The surface this antibody Fv covers is a stretch of beta strands and neighbouring loops on the P/Homo B domain of endoprotease bli-4, from Caenorhabditis elegans. A phenylalanine, a leucine and a methionine form a hydrophobic patch there, with polar and charged side chains nearby.

Target sequence: TVPEQHICTYEYRLANPNPRPIVGRFQLNFTLDVNGCESGTPVLYLEHVQVHATVRYLKRGDLKLTLFSPSGTRSVLLPPRPQDFNANGFHKWPFLSVQQWGEDPRGTWLLMVESVTTNPAATGTFHDWTLLLYGTADP

Starting design: VH: QVQLVQSGAEVKKPGASVKVSCKAFGYTFTDYDMHWVRQAPGQGLEWVGWITAKGGVTRYAQKFQGRVTMTRDTSISTAYMELSRLRSDDTAVYYCARPPPPDEDFVMAYWGQGTMVTVSS VL: DIQMTQSPSSVSASVGDRVTIACQASQSINNYLNWYQQRPGKAPQLLIYKASTLQSGVPSRFSGSGSGTDFTLTINSLQPEDFATYYCQQDTSLPLTFGGGTKLEIK

In silico complex, binder last:
């Protein structure tokens, strides 16, 4: 038999200002401490990870999202896409990574949200993000 | 043109601390992260850590955790690396290094000239 | 940590030769592999990133290939300025790690 998959969810709520104004070549760095899902069945062996994020920005293709696990695994959740001219951003968009398969999720996670724009007048807002850990309590 | 100019060579005794500076020219300092890499005499390259362009978030290699502090002073476009409780095996050239244009944060395209730190009794 | 193993540790070659340097990662790093050149007494200089993309200003005689765990730097028609030490570096996981280096010496 295989262990049942569980989901542990961590909502990141911005302190004031919320939503946060973003301009030009911005970089936001968020840290989130995870202790294995304090309520309910813990996730101790990852299978995959999702980040759900909401951001508005003048050119969506200039956005870059990078996630670092506690063990240091770097996942580019969203690379820059020069041909994506959408001006409405992402709304609770589920970014997924399997690069953390088998890792212990406990510790400090880092999410980097950046723009690679050459337009200093590009503007938008960053609203929120949620970390979703999918995995098992047993190997 | 991008240039990183580091502070001069240091001679320290075991147990002391050293703070190396890296002054940036020719680019918007707050647009790029900074890496620090060291090289012991006759040896290879060893990553020490990294500090983000904004917000001052740091990550260090485990062997330096607790002894290294990386900081930035944006008013003078300068990054710093401070290493405490020095021992003889910390003798090395310490480099600061900056990523290329913004989509490759962990590639080290521009390097300072290096700062030799010698730890001897 | 991801261990990076370079081979050979040194190689002797003549101007005009073709030289190949290998780099192996202890686990898959996809194409997140960078190559640096370090001349004696100088800081490293970026040659190649993403396994095969040449940095601006790097001569076309340098090329990189590979993915996963096995990577190669090739120098075609060696020039006098190419005698240096070469390092690979992975950037898929922190800490960033380098190979032990390959010293390219004039024969």

All structures and binding changes described here are a computational model's predictions, not experimental observations. Numbering is sequential along each chain. Binder residues are marked heavy or light, and the others belong to the target.

At the start, heavy Trp50 lies on the patch of Phe68, Leu110 and Met112. The second heavy loop runs past Gln27 and Asn29, the third reaches Lys64, and the third light loop lies along Gly72 to Arg74.

The first mutant changes heavy arginine 59 to phenylalanine and light threonine 92 to leucine. The arginine hydrogen bonds to the backbone of Thr108, and the threonine pairs backbone to backbone with Arg74. Predicted affinity decreases sharply, and the model cannot place the binder reliably. Phenylalanine cannot make the arginine's hydrogen bond, though either mutation could be responsible.

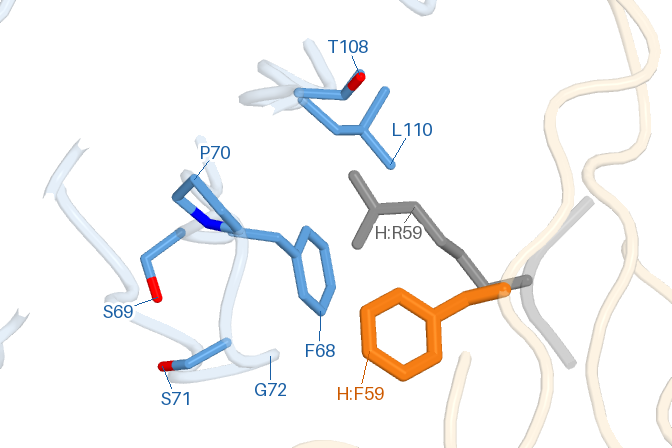
Heavy arginine 59 to phenylalanine near Phe68, Thr108 and Leu110, with the old side chain gray, the new one orange and target residues blue. Dashes in these pictures mark polar contacts in a single prediction; some don't hold up in repeat predictions, and the text doesn't count them.

Again from the starting design, light threonine 92, the backbone partner of Arg74, goes to lysine. Predicted affinity is about the same, and the mutation is not kept. The backbone bond survives, as it needs no particular side chain. Elsewhere, heavy Thr52 replaces heavy Asp33 in bonding to Gln27, among other shifts that seem to cancel out.

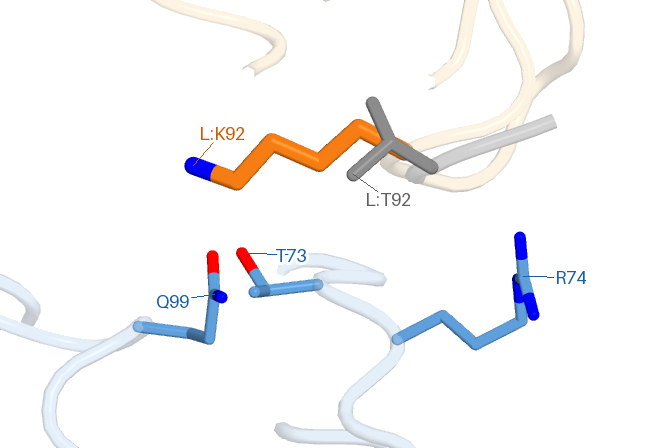
Light threonine 92 to lysine, beside Thr73, Arg74 and Gln99.

Light threonine 92 to lysine now comes with heavy lysine 54 to arginine. The heavy lysine bonds to the backbone of Arg25 and, through its own backbone, to Gln27 and Asn29. This mutant is predicted to bind more tightly, and both mutations are carried forward. Heavy Arg54 retains only the bonds to Gln27 and Asn29, light Lys92 adds one to Gln99, and heavy Tyr32 settles against Arg25. Since the light mutation alone was neutral, the gain probably comes from the arginine or from the two together.

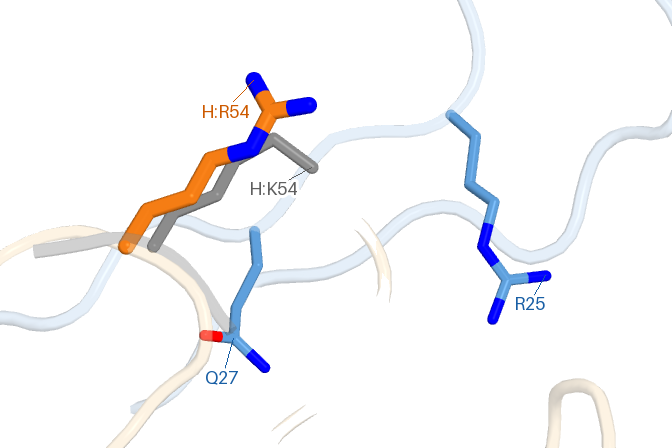
Heavy lysine 54 to arginine, with Arg25 and Gln27.

Next comes heavy aspartate 105 to alanine. The aspartate began with a salt bridge to Lys64, but in the best design so far it merely sits near Glu114. The mutation is predicted to improve binding and is kept. Alanine makes no lasting contact, so the likely benefit is relief from repulsion between two negative charges.

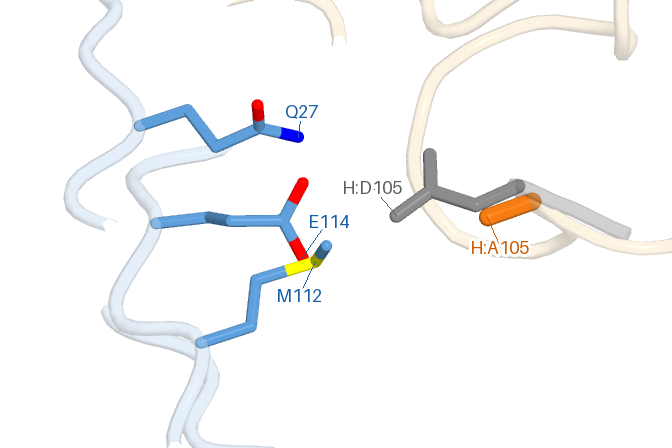
Heavy aspartate 105 to alanine, near Gln27, Met112 and Glu114.

In the same loop, heavy proline 99 to glycine alters a residue with no stable target contact. Predicted affinity increases, and the glycine stays. It makes no stable contact either, and light Tyr32 loses its packing against Arg74, so the contacts do not explain the gain. A more flexible backbone may let the loop settle more comfortably.

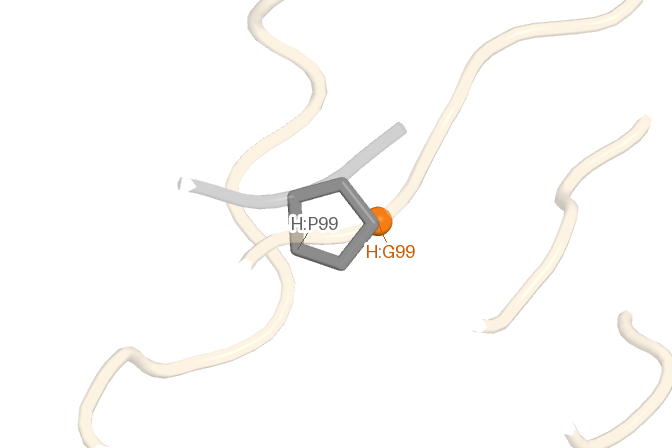
Heavy proline 99 to glycine, with no target residue near enough to draw.

Heavy phenylalanine 106 to glutamine replaces a ring that rests against Phe68 and Arg74. The mutant is expected to bind about as well as the best design so far, and it is set aside. Glutamine finds no steady partner, but heavy Glu104 gains a salt bridge to Lys64 and heavy Thr52 meets Met112, which may compensate.

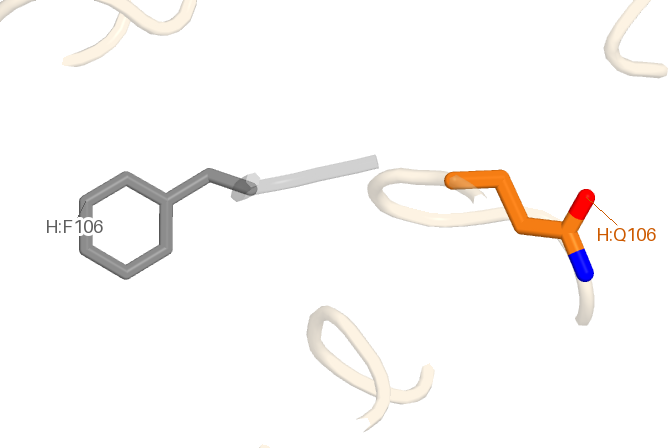
Heavy phenylalanine 106 to glutamine, with the old binder laid onto the new pose and no target residue in drawing range.

Another mutant takes heavy arginine 54 to tyrosine. The arginine leans on Gln27, while its backbone bonds to Gln27 and Asn29. This is expected to reduce affinity greatly. The tyrosine reaches Arg20 and keeps the Asn29 bond, but both it and heavy Ala53 lack the former bonds to Gln27. The new contact apparently comes at the cost of the loop's fit along the strand.

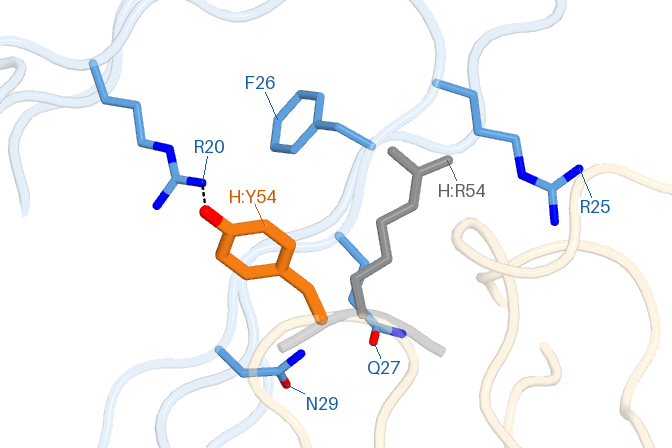
Heavy arginine 54 to tyrosine, among Arg20, Arg25, Gln27 and Asn29.

Heavy aspartate 33 to serine is paired with heavy proline 102 to phenylalanine. The aspartate hydrogen bonds to Gln27, and the proline touches Glu114 and bonds through its backbone to Lys64. By the score, the pair is level with the best design so far, and neither is adopted. Those contacts go, while the phenylalanine lies against Arg25, Ser115 and Val116, and salt bridges to Arg25 and Lys64 form elsewhere. It looks like an even trade.

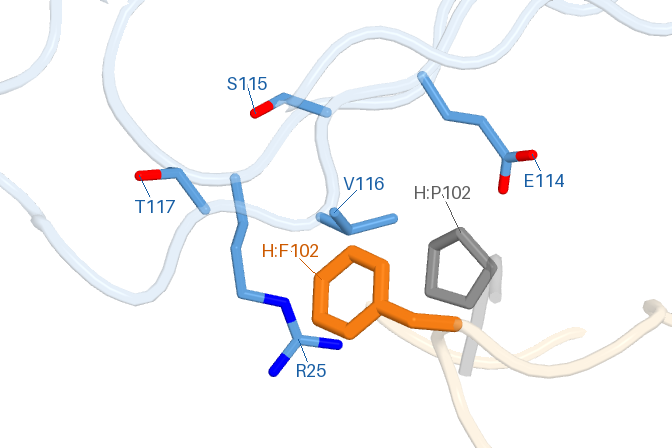
Heavy proline 102 to phenylalanine, near Arg25, Glu114, Ser115 and Val116.

The next pair is heavy arginine 59 to isoleucine and light serine 93 to methionine. The arginine now bonds to the backbones of Ser69 and Thr108, whereas the serine only grazes Gly72, Thr73 and Arg74. The mutant is far inferior by the score, and no dependable bound structure emerges. Both mutants lacking heavy Arg59 fare this way, which suggests that its hydrogen bonds matter, although each carries a second mutation.

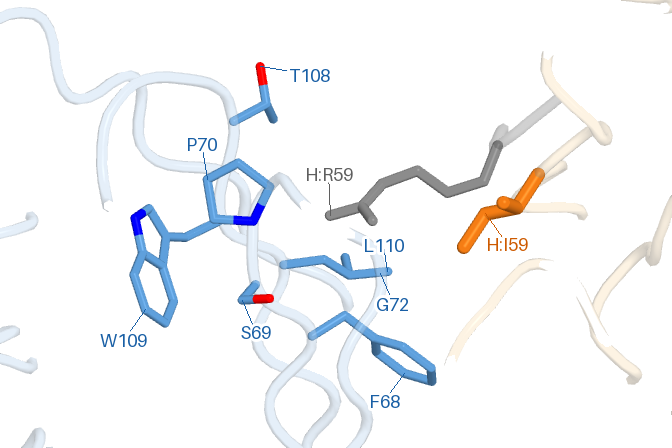
Heavy arginine 59 to isoleucine, with Phe68, Ser69, Thr108 and Leu110.

Heavy aspartate 31 to alanine and heavy phenylalanine 106 to valine replace, respectively, a faint contact with Arg25 and the ring against Phe68 and Arg74. Together they are predicted to impair binding severely. Alanine has no steady contact, valine reaches only Arg74, and light Lys92 loses its bond to the Arg74 backbone. Because glutamine was tolerated at heavy 106, losing the ring is not a sufficient explanation. Valine's branched shape or the missing aspartate may be to blame.

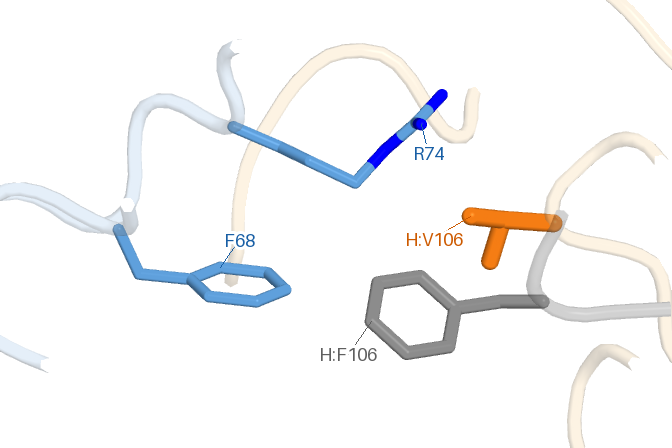
Heavy phenylalanine 106 to valine, beside Phe68 and Arg74.

Light leucine 94 to methionine changes a residue that nestles against Phe68 and Gly72 and shares a backbone hydrogen bond with the latter. The mutant is predicted to bind more weakly. Methionine preserves these contacts, yet heavy Arg54 loses its backbone bonds to Gln27 and Asn29. Perhaps the longer side chain shifts how the whole Fv sits.

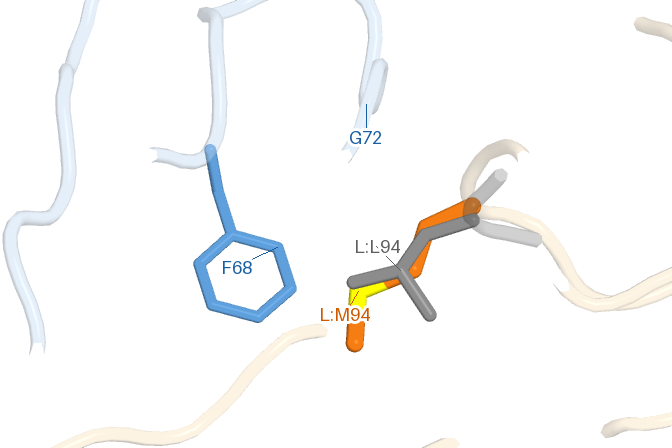
Light leucine 94 to methionine, with Phe68 and Gly72.

Heavy threonine 52 to histidine arrives with heavy phenylalanine 106 to methionine. The threonine rests on Asn29, and the phenylalanine on Phe68 and Arg74. A large decrease in predicted affinity follows, and the binder's placement becomes uncertain. Histidine may be too bulky for a loop so close to the target, but its effect cannot be separated from the methionine's.

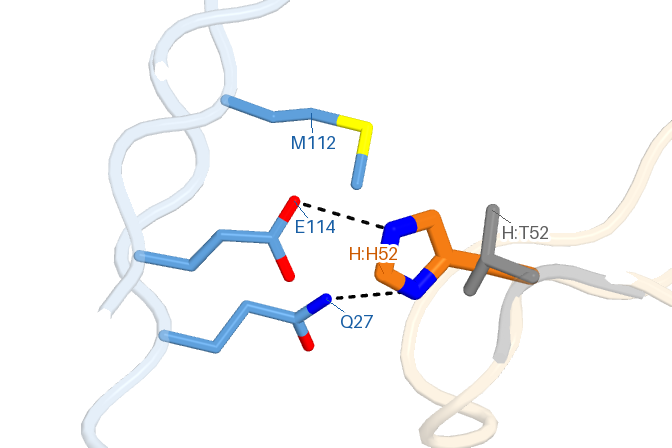
Heavy threonine 52 to histidine near Gln27, Met112 and Glu114, with the old binder laid onto the new pose.

Heavy arginine 54 to glutamate and light aspartate 91 to tyrosine each alter a charge. The arginine holds Gln27 and Asn29, while the aspartate makes a salt bridge and a backbone hydrogen bond to Arg74. This mutant is predicted to bind much more weakly. Glutamate forms a salt bridge with Arg20, several hydrogen bonds to Gln27 disappear, and tyrosine hardly reaches Arg74. Either site could account for the loss, though the turn toward Arg20 echoes what tyrosine did at heavy 54.

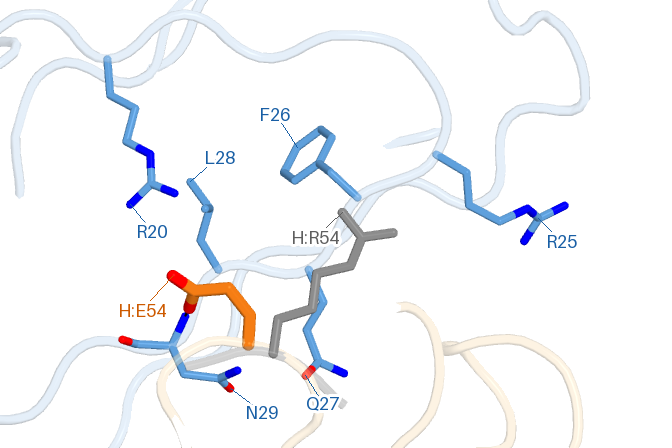
Heavy arginine 54 to glutamate, among Arg20, Gln27, Leu28 and Asn29.

Heavy aspartate 33 to leucine is combined with heavy tryptophan 50 to methionine. The aspartate bonds to Gln27, and the tryptophan spans Phe68, Leu110 and Met112. The combination is expected to reduce affinity substantially. Leucine finds Met112, but methionine only brushes Leu110, and the backbones of heavy Ala53 and heavy Arg54 lose their bonds. A thin side chain probably cannot cover the patch as a broad ring does, although the leucine may contribute to the loss.

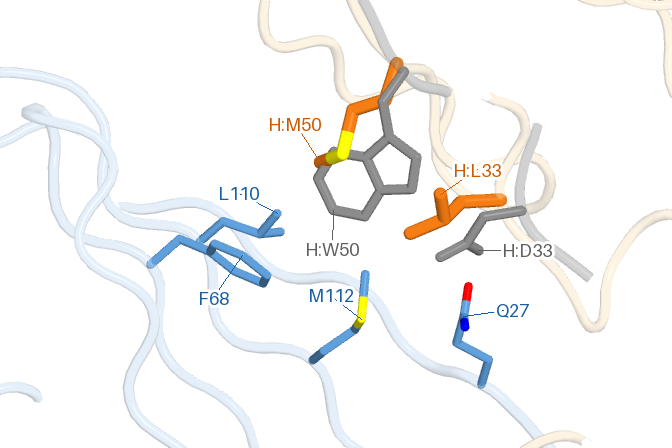
Heavy tryptophan 50 to methionine and heavy aspartate 33 to leucine, with Gln27, Phe68, Leu110 and Met112.

Light tyrosine 32 to glutamine swaps a residue in marginal contact with Arg74. The result is inferior by the score. Glutamine's contact is just as faint, but light Lys92 loses its bonds to Arg74 and Gln99, and heavy Arg59 its bond to Ser69. The ring may serve mainly to support the neighbouring loop.

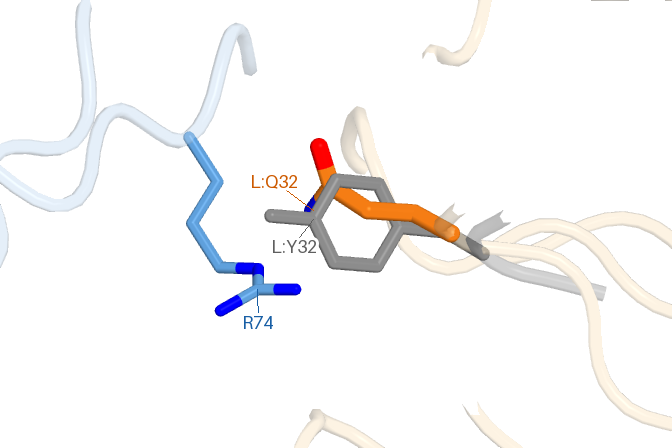
Light tyrosine 32 to glutamine, next to Arg74.

Heavy proline 102 to arginine and light tyrosine 32 to lysine add two positive charges. The proline contacts Lys64 and Glu114, and the tyrosine skims Arg74. Predicted affinity decreases steeply, with no trustworthy pose to inspect. Repulsion from Lys64 and Arg74 is plausible, as is the loss of the tyrosine's support.

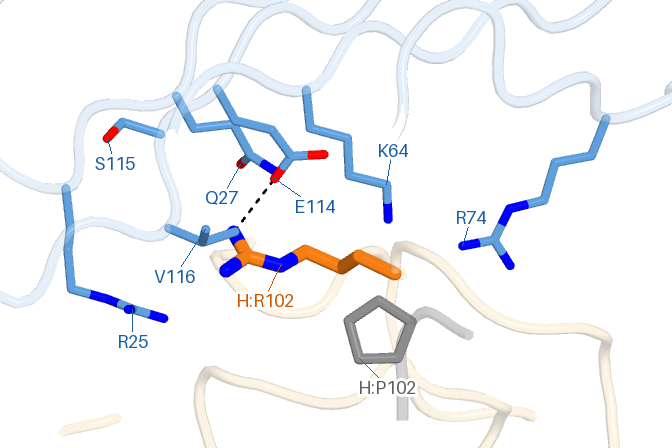
Heavy proline 102 to arginine near Arg25, Lys64, Arg74 and Glu114, with the old binder laid onto the new pose.

Light lysine 92 to aspartate reverses the charge of a residue that bonds to Gln99 and the backbone of Arg74. This is predicted to impair binding greatly, and the model settles on no clear arrangement. Aspartate cannot donate lysine's side-chain hydrogen bonds and puts a second negative charge beside light Asp91. Threonine served about as well as lysine earlier, so the acid itself may be the problem.

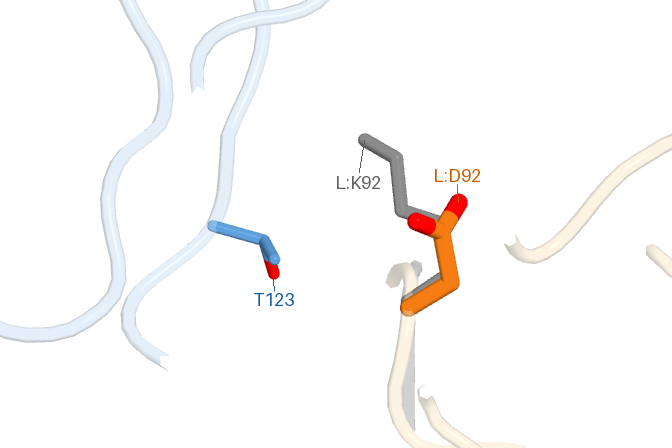
Light lysine 92 to aspartate, with Thr123 drawn and the old binder laid onto the new pose.

The best design overall carries heavy lysine 54 to arginine, heavy proline 99 to glycine, heavy aspartate 105 to alanine and light threonine 92 to lysine. It is predicted to bind far more tightly than the start, with moderate confidence in the modelled interface.

Final design: VH: QVQLVQSGAEVKKPGASVKVSCKAFGYTFTDYDMHWVRQAPGQGLEWVGWITARGGVTRYAQKFQGRVTMTRDTSISTAYMELSRLRSDDTAVYYCARGPPPDEAFVMAYWGQGTMVTVSS VL: DIQMTQSPSSVSASVGDRVTIACQASQSINNYLNWYQQRPGKAPQLLIYKASTLQSGVPSRFSGSGSGTDFTLTINSLQPEDFATYYCQQDKSLPLTFGGGTKLEIK

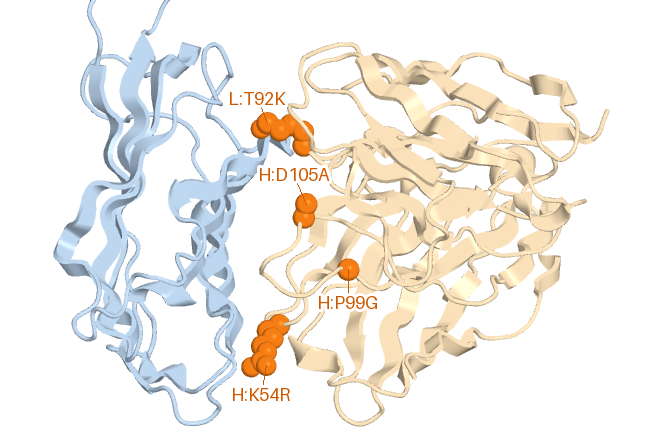
The whole final complex, with the target pale blue, the binder pale orange and side chains that differ from the start as orange spheres.

The predictions favor a binder that covers the hydrophobic patch and secures its edges with polar contacts. That means a broad aromatic at heavy 50 over Phe68, Leu110 and Met112, and leucine at light 94 against Phe68 and Gly72. At the edges, they favor a small residue at heavy 52, arginine at heavy 54 with its loop bonded to Gln27 and Asn29, arginine at heavy 59 for the backbones of Ser69 and Thr108, and aspartate at light 91 for Arg74. The case for heavy 50, 52 and 59 and light 91 rests on paired mutations, so it is less certain.

Light 92 suits a hydrogen bond donor such as lysine, and light 32 does better with tyrosine than glutamine. The third heavy loop has more latitude, favoring glycine at 99 and a small neutral residue at 105, and accepting phenylalanine or glutamine at 106. The predictions argue against an unpaired acid near Glu114, an acid at light 92, and side chains at heavy 54 that reach Arg20 at the expense of the bonds to Gln27.